The target was a Barstar family protein from a Chloroflexaceae bacterium.

Target sequence: MEVAQSLHMHLAILEGQHIRNKNELLHAIAQEYAFPEIPYPNWDGTQDWLSDISWLDYSGFLLLYTDIYYLFDEAPVDFAVLLDVLSDSTAYRAQRNIPFHVLLGPVVPEMARFIRTLRAAEHVQW

Starting nanobody, numbered sequentially rather than by an antibody scheme: QVQLVESGGGLVQAGGSLRLSCAASGLTFSKYVVGWFRQAPGKEREFVAAITRNGFTFYADSVKGRFTISRDNSKNTQYLQMNSLKPEDTAVYYCAAYDPNSTPYDSDSYYWGQGTQVTVSS

Modelled complex:
């Protein structure tokens, strides 16, 4: 599927099996979005960086978070805060006409195929 | 100075209902992720329910369908409606508000109330 290539989308993938607490979550987000180095991230700082995100010059953003229950089972309130932060980011980006989409869940065959397609996508010139 | 004060706890028979309230001063609940935890004797404090700034609600599996969290922003108060109570719901219930400035290395990420006892007899 070449749809992601034609849209010039940034793809961030949070692999939930490796995210069991706030520290792992915030560092994974910082890595996927290439945040400036923040040794001790917190939610306010993470939200600020996601609102800026100016170092990533893309037409839109897609976040895939697989296997969410590793975090929810151990840190349900941090999962709740994540949803607020992502909801705010989606609303903020909509004001700039730059989509910010989020997909959450356990990995299912349809999602796995979608992820493989996005990772294999190549630039398509038309 | 943040202060969270719980009320509404007490003794109730199994199958009964209670409504817990938590009033806040020193912070505005509508700007926080807030919720409830509980601790039974000899056990660790466990998550019960949360409501986010944007209105998402979350529940522990053990209370889903029986408990409902809500918030009244005009009174700076959150509520936990507890229905179909079971003896295993017996615990001290704590109101909590999550501090968004906390880091993974802070000793505590929450503002806590003093707790209110809920006892469910069979």
């Amino acid at each position: 599927m070449e749809v992601a290539q034609s849209l010039h989308m940034h793809l961030a993938i949070l692999e939930g099996q490796h995210i069991r607490n706030k520290n792992e979550l915030l560092h994974a987000i910082a890595q996927e979005y290439a945040f400036p180095e923040i040794p001790y991230p917190n939610w306010d700082g993470t939200q600020d960086w996601l609102s800026d995100i100016s170092w990533l010059d893309y037409s839109g953003f897609l976040l895939l978070y697989t296997d969410i229950y590793y975090l929810f089972d151990e840190a349900p309130v941090d999962f709740a805060v994540l949803l607020d932060v992502l909801s705010d980011s989606t609303a903020y980006r909509a004001q700039r006409n730059i989509p910010f989409h989020v997909l959450l869940g356990p990995v299912v065959p349809e999602m796995a195929r979608f992820i493989r397609t996005l990772r294999a996508a190549e630039h398509v010139q038309w | 100075q943040v202060q969270l004060v719980e009320s509404g706890g007490g003794l109730v028979q199994a199958g009964g209902s209670l409504r817990l309230s938590c009033a806040a001063s020193g912070l505005t609940f509508s700007k926080y992720v807030v919720g409830w935890f509980r601790q039974a004797p000899g056990k660790e404090r466990e998550f019960v329910a949360a409501i986010t700034r944007n209105g998402f609600t979350f529940y522990a599996d053990s209370v889903k369908g029986r408990f409902t969290i809500s918030r009244d922003n005009s009174k700076n108060t959150q509520y936990l409606q507890m229905n179909s109570l079971k003896p295993e719901d017996t615990a001290v219930y704590y109101c909590a508000a999550y501090d968004p400035n906390s880091t993974p290395y802070d000793s505590d990420s929450y503002y806590w109330g003093q707790g209110t006892q809920v006892t469910v007899s069979s």

All structures and binding outcomes here were computed by a structure prediction model, and none was measured in an experiment.

The first candidate carried F58->Y in the nanobody's CDR2 loop, where F58 rested against a hydrophobic patch formed by the target's F72, F79, A80 and L83. Predicted binding was reduced, and the starting design remained the parent. The candidate could not be placed reliably on the target, so its contacts were unknown. Tyrosine adds a hydroxyl, which may have been costly to bury among nonpolar side chains.

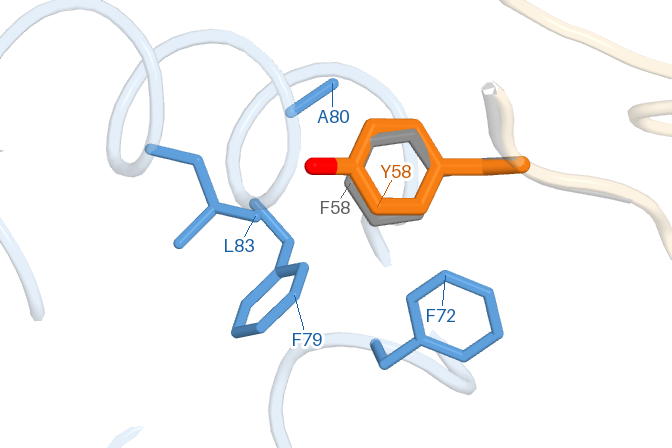
F58->Y laid onto the parent's pose, with the old side chain in gray, the new one in orange, and target residues F72, F79, A80 and L83 in blue. Each close-up shows one of several predicted models, with close polar atoms joined by dashes; some don't hold up in repeat predictions, and the text doesn't count them.

Next door, Y59->N replaced a CDR2 tyrosine that only grazed the target's F72. Predicted binding was essentially unchanged, and the parent was kept. The asparagine made no lasting contact with the target, suggesting that the ring had contributed little.

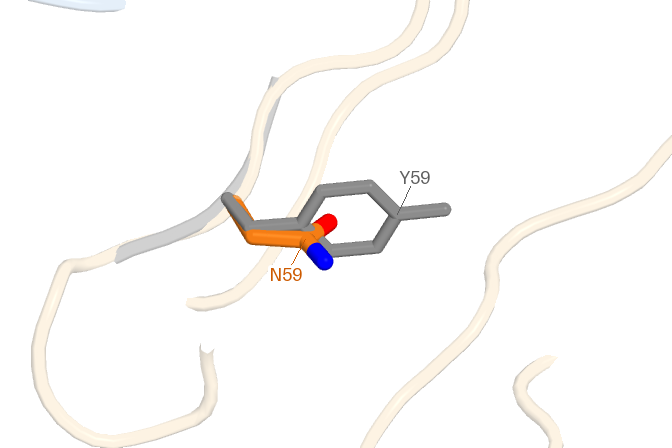
Y59->N, with the parent laid onto the new pose and no target residue near enough to draw.

F58->L changed the phenylalanine lying on the target's F72, F79, A80 and L83. This candidate was predicted to bind more tightly and became the parent. Leucine touched the same patch, so an aromatic ring was not required, and a smaller nonpolar side chain may simply have fitted better. Elsewhere, the binder's N54 gained a hydrogen bond to the backbone of target D84, and its P100 settled against target W43 and V81, while its Y98 let go of target K22 and W43.

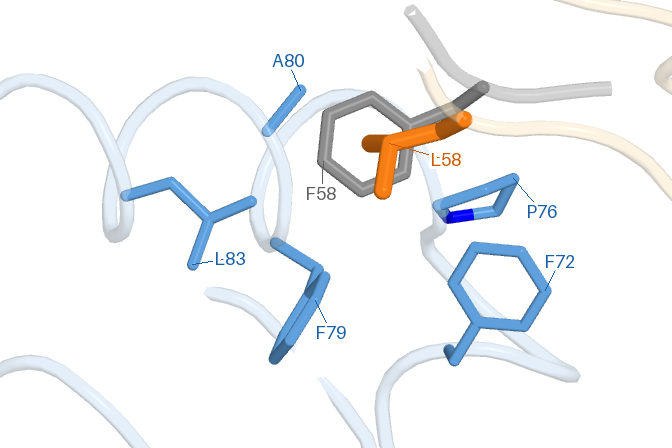
F58->L among target residues F72, P76, F79, A80 and L83.

In CDR3, Y98->W replaced a tyrosine that lay against the target's V77 and V81 and hydrogen-bonded to its D78. The replacement was predicted to be tolerated, with no real gain, and was not kept. Tryptophan retained only the contact with V77. The contacts did not explain why those losses cost so little.

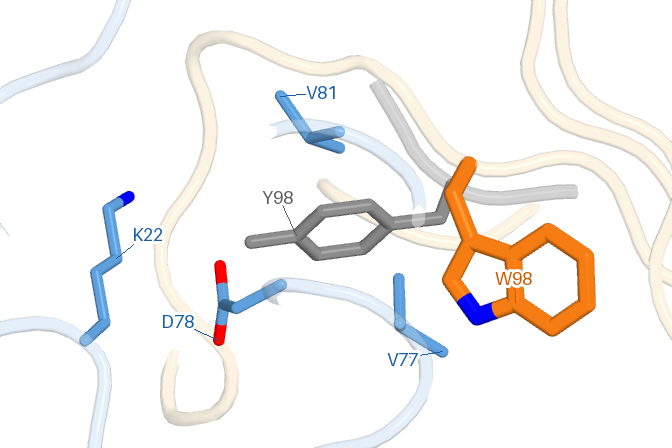
Y98->W beside target residues K22, V77, D78 and V81.

F56->S removed a CDR2 ring that covered the target's L83 and S87. Computed binding went down, so the parent stayed. The serine formed a hydrogen bond to target D84, but the binder's R53 and N54 each lost hydrogen bonding to that residue. A new polar contact apparently could not make up for the missing ring and the disturbed neighbors.

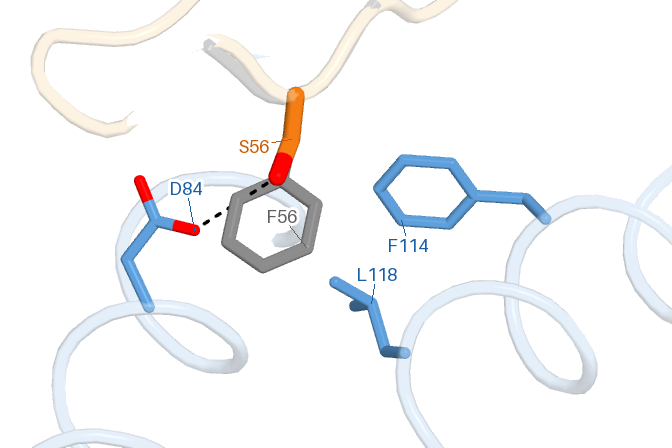
F56->S near target residues D84, F114 and L118, with the parent laid onto the new pose.

T52->S trimmed a methyl group from a CDR2 threonine that touched the target's A80 and D84 and hydrogen-bonded to the latter. Predicted binding improved, and the replacement was carried forward alongside L58. Serine preserved both the A80 contact and the hydrogen bond, while the binder's Y98 regained its bond to target K22. The hydroxyl was probably the useful part, and shedding the methyl may have let the loop sit more comfortably against the target's helix.

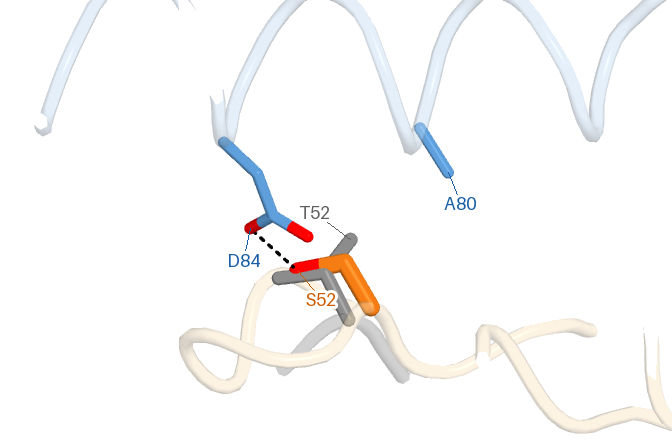
T52->S next to target residues A80 and D84.

The next candidate combined F56->Y/L58->Q/P104->S. In the parent, F56 touched the target's L83 and S87, L58 touched its F72, F79 and A80, and P104 in CDR3 had no stable partner. Computed binding fell sharply, and the set was dropped. Y56 kept the old ring's contacts and the backbone of S104 hydrogen-bonded to target K22, but Q58 held on to F72 alone. A polar amide on the hydrophobic patch was a plausible cause, although no replacement was tested separately.

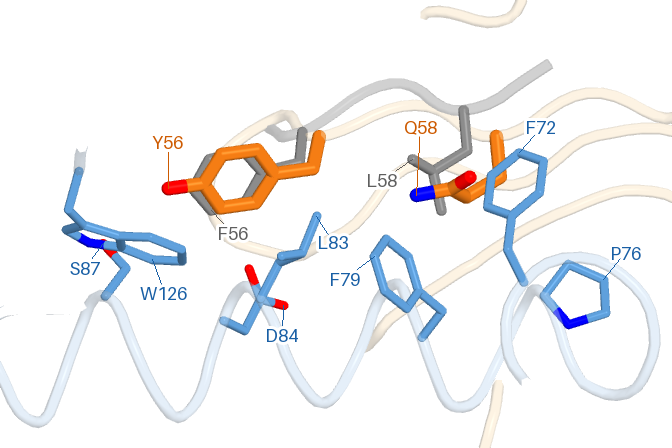
L58->Q and F56->Y with target residues including F72, F79, L83 and S87.

P104->L altered only that CDR3 proline, which had no regular contact with the target. Predicted affinity stayed about level, and the parent was retained. Leucine found no partner either, so its extra hydrophobic surface probably had nothing to cover. The bond from binder Y98 to target K22 disappeared at no evident cost.

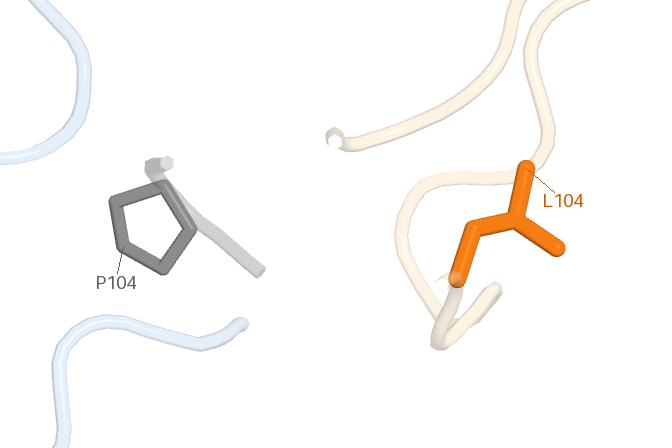
P104->L, with the parent overlaid on the new pose and no target residue within drawing range.

Y59->W put a larger ring where the binder's tyrosine brushed the target's F72. It was predicted to be neutral and was not adopted. Tryptophan also just skimmed F72. Together with the asparagine result, this suggested that position 59 lay too far toward the rim for its size to matter.

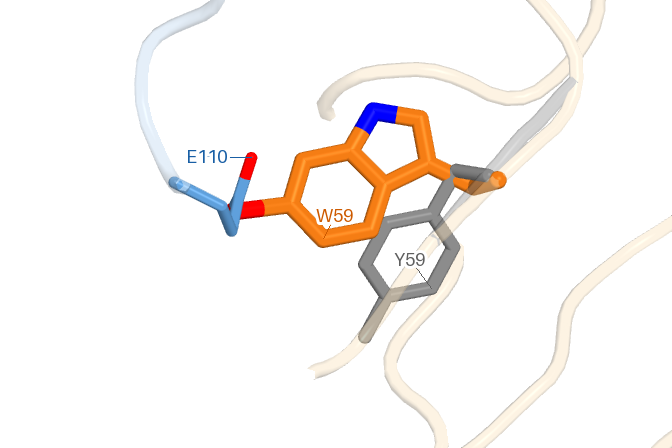
Y59->W near target residue E110, with the parent overlaid on the new pose.

R53->N/Y98->M/Y105->L spanned CDR2 and CDR3. The binder's R53 had held target D84 through a salt bridge and a backbone hydrogen bond. Its Y98 had hydrogen-bonded to target K22 and D78 while lying against V77, D78 and V81, and its Y105 had no consistent contact. The candidate was predicted to bind more weakly and was set aside. N53 kept only the backbone bond, M98 kept only the packing on the valines, and L105 reached target Y40. Losing several polar interactions together may have been responsible, but the cost could not be assigned to one position.

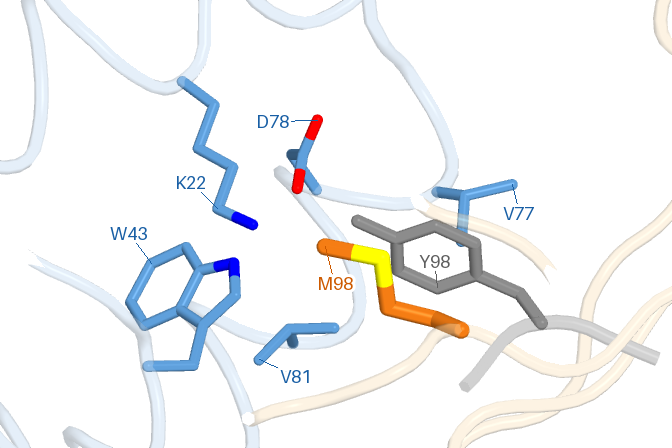
Y98->M with target residues K22, W43, V77, D78 and V81.

S52->K/N101->Y/P104->D came next. The binder's S52 had touched target A80 and hydrogen-bonded to D84, its N101 had touched and hydrogen-bonded to target D44, and its P104 had no steady partner. Predicted binding was greatly reduced, and the parent stood. No dependable model of the complex emerged, so contacts could not explain the drop. Lysine might seem a natural match for the target's D84, but it may have been too long for a site where serine was favored over threonine. The other replacements could also have contributed.

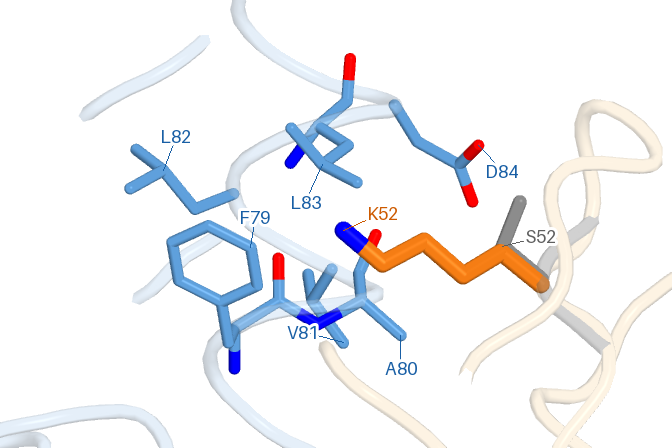
S52->K laid onto the parent's pose, beside target residues F79 through D84.

P104->A placed a small side chain at the CDR3 position where proline lacked a lasting contact. Computed binding barely moved, and proline was kept. Alanine likewise stayed clear of the target, while the binder's N101 gained a hydrogen bond to the backbone of target D44 and its Y98 lost the one to target K22. As with leucine, the loop seemed not to need proline's rigidity here.

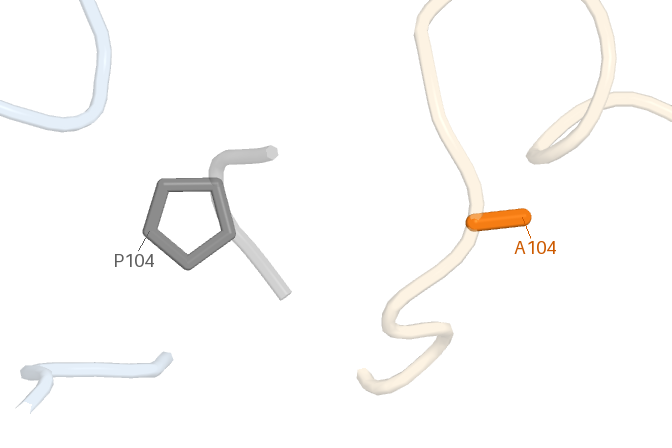
P104->A, with the parent superimposed on the new pose and no target residue close enough to show.

L58->W introduced the largest aromatic side chain where leucine met the target's F72, F79 and A80. It was expected to reduce affinity severely and was discarded. Tryptophan touched target F72, P76, A80 and F114 and hydrogen-bonded to the backbone of P76, but it missed F79. The binder's S52 also came away from target A80, and its F56 from target S87. The bulky ring probably made its new contacts at the expense of the loop's overall fit.

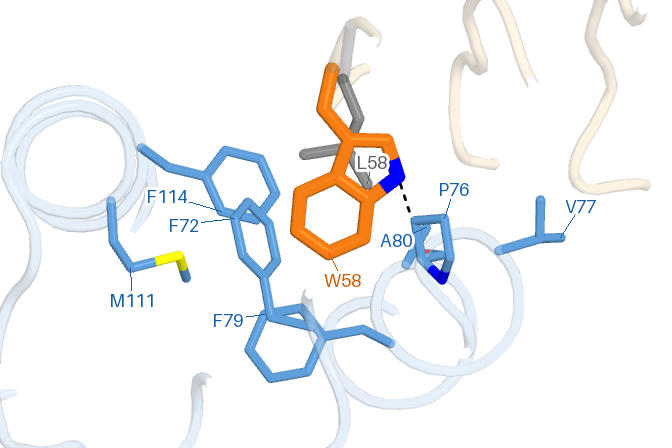
L58->W near target residues including F72, P76, F79, A80 and F114, with the parent superimposed on the new pose.

F56->G removed the whole side chain that lay on the target's L83 and S87. The candidate was predicted to bind far more weakly, leaving the parent in place. The nanobody shifted on the target, and glycine made only glancing contact with target F114 and T117. The binder's N54 lost its hydrogen bonds to target S87 and the D84 backbone. As the serine replacement had suggested, the ring probably helped hold CDR2 in position, and glycine's flexibility may have added to the damage.

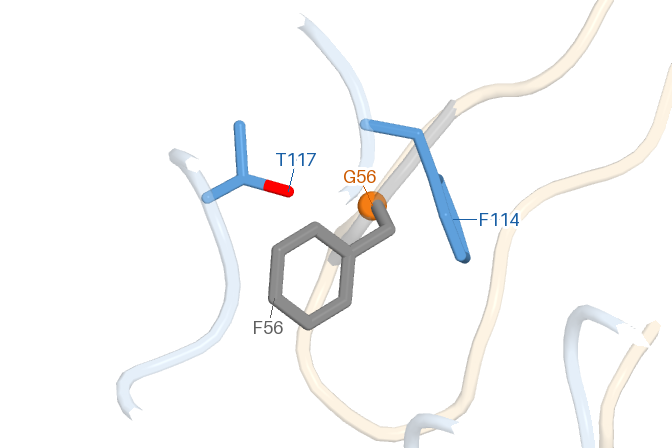
G56 replacing F56 near target residues F114 and T117, with the parent laid onto the new pose.

P100->R/N101->D/S109->A was confined to CDR3. The binder's P100 had touched target V81, its N101 had touched and hydrogen-bonded to target D44, and its S109 had no stable contact. Computed binding went up, and this candidate became the parent.

R100 kept the V81 contact, lay against target W43, formed a salt bridge with D44, and hydrogen-bonded to Q47 and, through its own backbone, to K22. The binder's D101 formed a salt bridge with target K22, nestled against N42, W43 and D44, and hydrogen-bonded to the backbone of W43 and D44. A109 stayed out of the interface. The complementary charges probably outweighed both the closeness of D101 to the like-charged D44 and the loss of the salt bridge from binder R53 to target D84, though no single replacement could be credited.

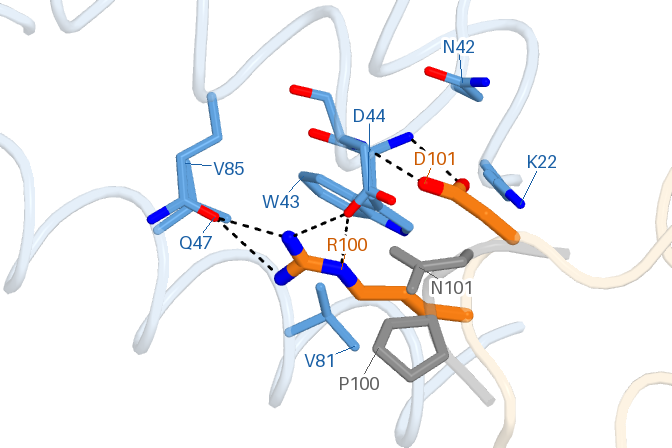
P100->R and N101->D with target residues including K22, N42, W43, D44, Q47 and V81.

V33->I/S52->N/Y105->E changed a residue in each CDR. In the parent, V33 lay against the target's V77, A80 and V81, S52 touched its A80 and hydrogen-bonded to its D84, and Y105 now rested on its Y40. The combination was predicted to be damaging and was not kept. I33 held the same partners, N52 added packing on target D84 and a bond to the A80 backbone, and E105 lost Y40. The binder's N54 and F56 both lost touch with target S87. Larger residues at 33 and 52 may have nudged CDR2 outward, but the missing Y40 contact was another possible cause.

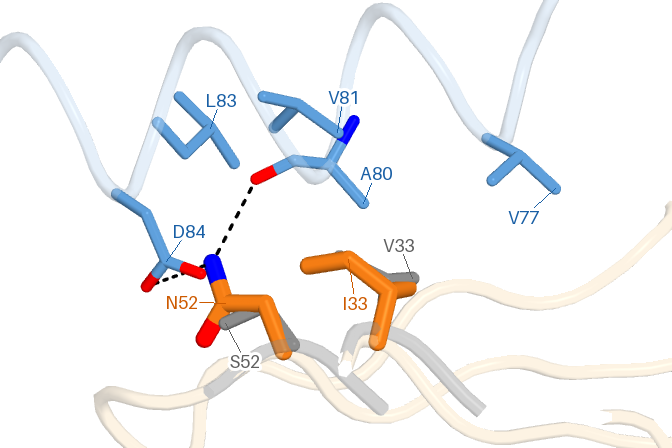
V33->I and S52->N against target residues V77, A80, V81, L83 and D84.

L58->W was then tried in the parent with the revised CDR3, where leucine still touched the target's F72, F79 and A80. Predicted binding again dropped steeply, and leucine stayed. This time tryptophan kept those partners and added target L83, while the binder's framework residue F37 lost target V77 and its N54 lost the bond to target S87. Similar outcomes in two backgrounds suggested that tryptophan was too large for this site, however well it covered the patch.

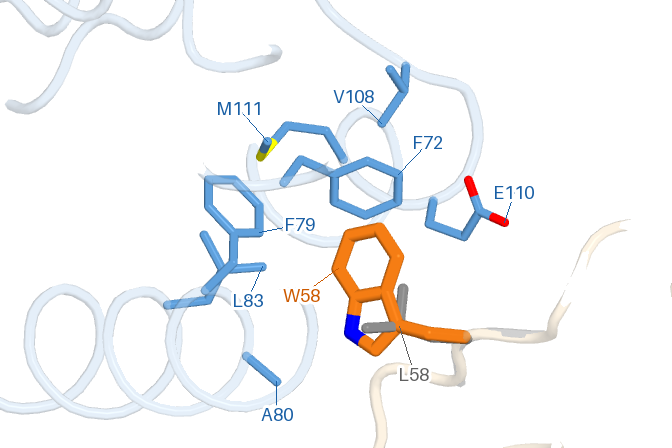
L58->W near target residues including F72, F79, A80 and L83, with the parent overlaid on the new pose.

The best design overall carried T52->S/F58->L/P100->R/N101->D/S109->A. It was predicted to bind far more tightly than the starting nanobody, and its interface was modelled with confidence.

Final sequence: QVQLVESGGGLVQAGGSLRLSCAASGLTFSKYVVGWFRQAPGKEREFVAAISRNGFTLYADSVKGRFTISRDNSKNTQYLQMNSLKPEDTAVYYCAAYDRDSTPYDSDAYYWGQGTQVTVSS

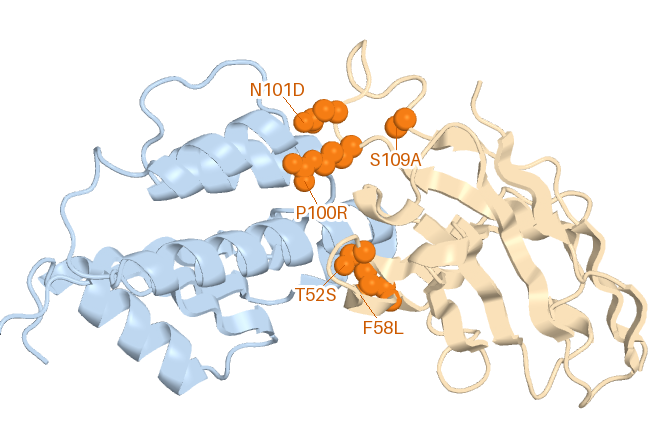
The whole final complex, with the target in pale blue, the binder in pale orange, and side chains that differ from the start as orange spheres.

The predictions favored a binder that covered the target's hydrophobic helical surface with side chains of well-matched size. At binder position 58, facing target F72, F79 and A80, that meant leucine ahead of phenylalanine. At 56 it meant keeping phenylalanine over target L83 and S87. The binder's V33, F37, F47, Y98 and Y110 gathered around target V77, although of these only Y98 was varied alone, and it tolerated tryptophan.

Around that surface, the predictions favored matched polar groups. A small serine at binder position 52 suited target D84, supported by the binder's R53 backbone and by its N54, which also reached target S87 and D88. In CDR3, arginine at 100 and aspartate at 101, introduced together with A109, paired with the target's D44 and K22.

The replacements to avoid, by these predictions, were tyrosine or tryptophan at 58 and very small residues at 56. Glutamine at 58 and longer side chains at 52 were also suspect, though they appeared only in combinations. Binder positions 59 and 104 accepted each single replacement tried, but offered no predicted gain.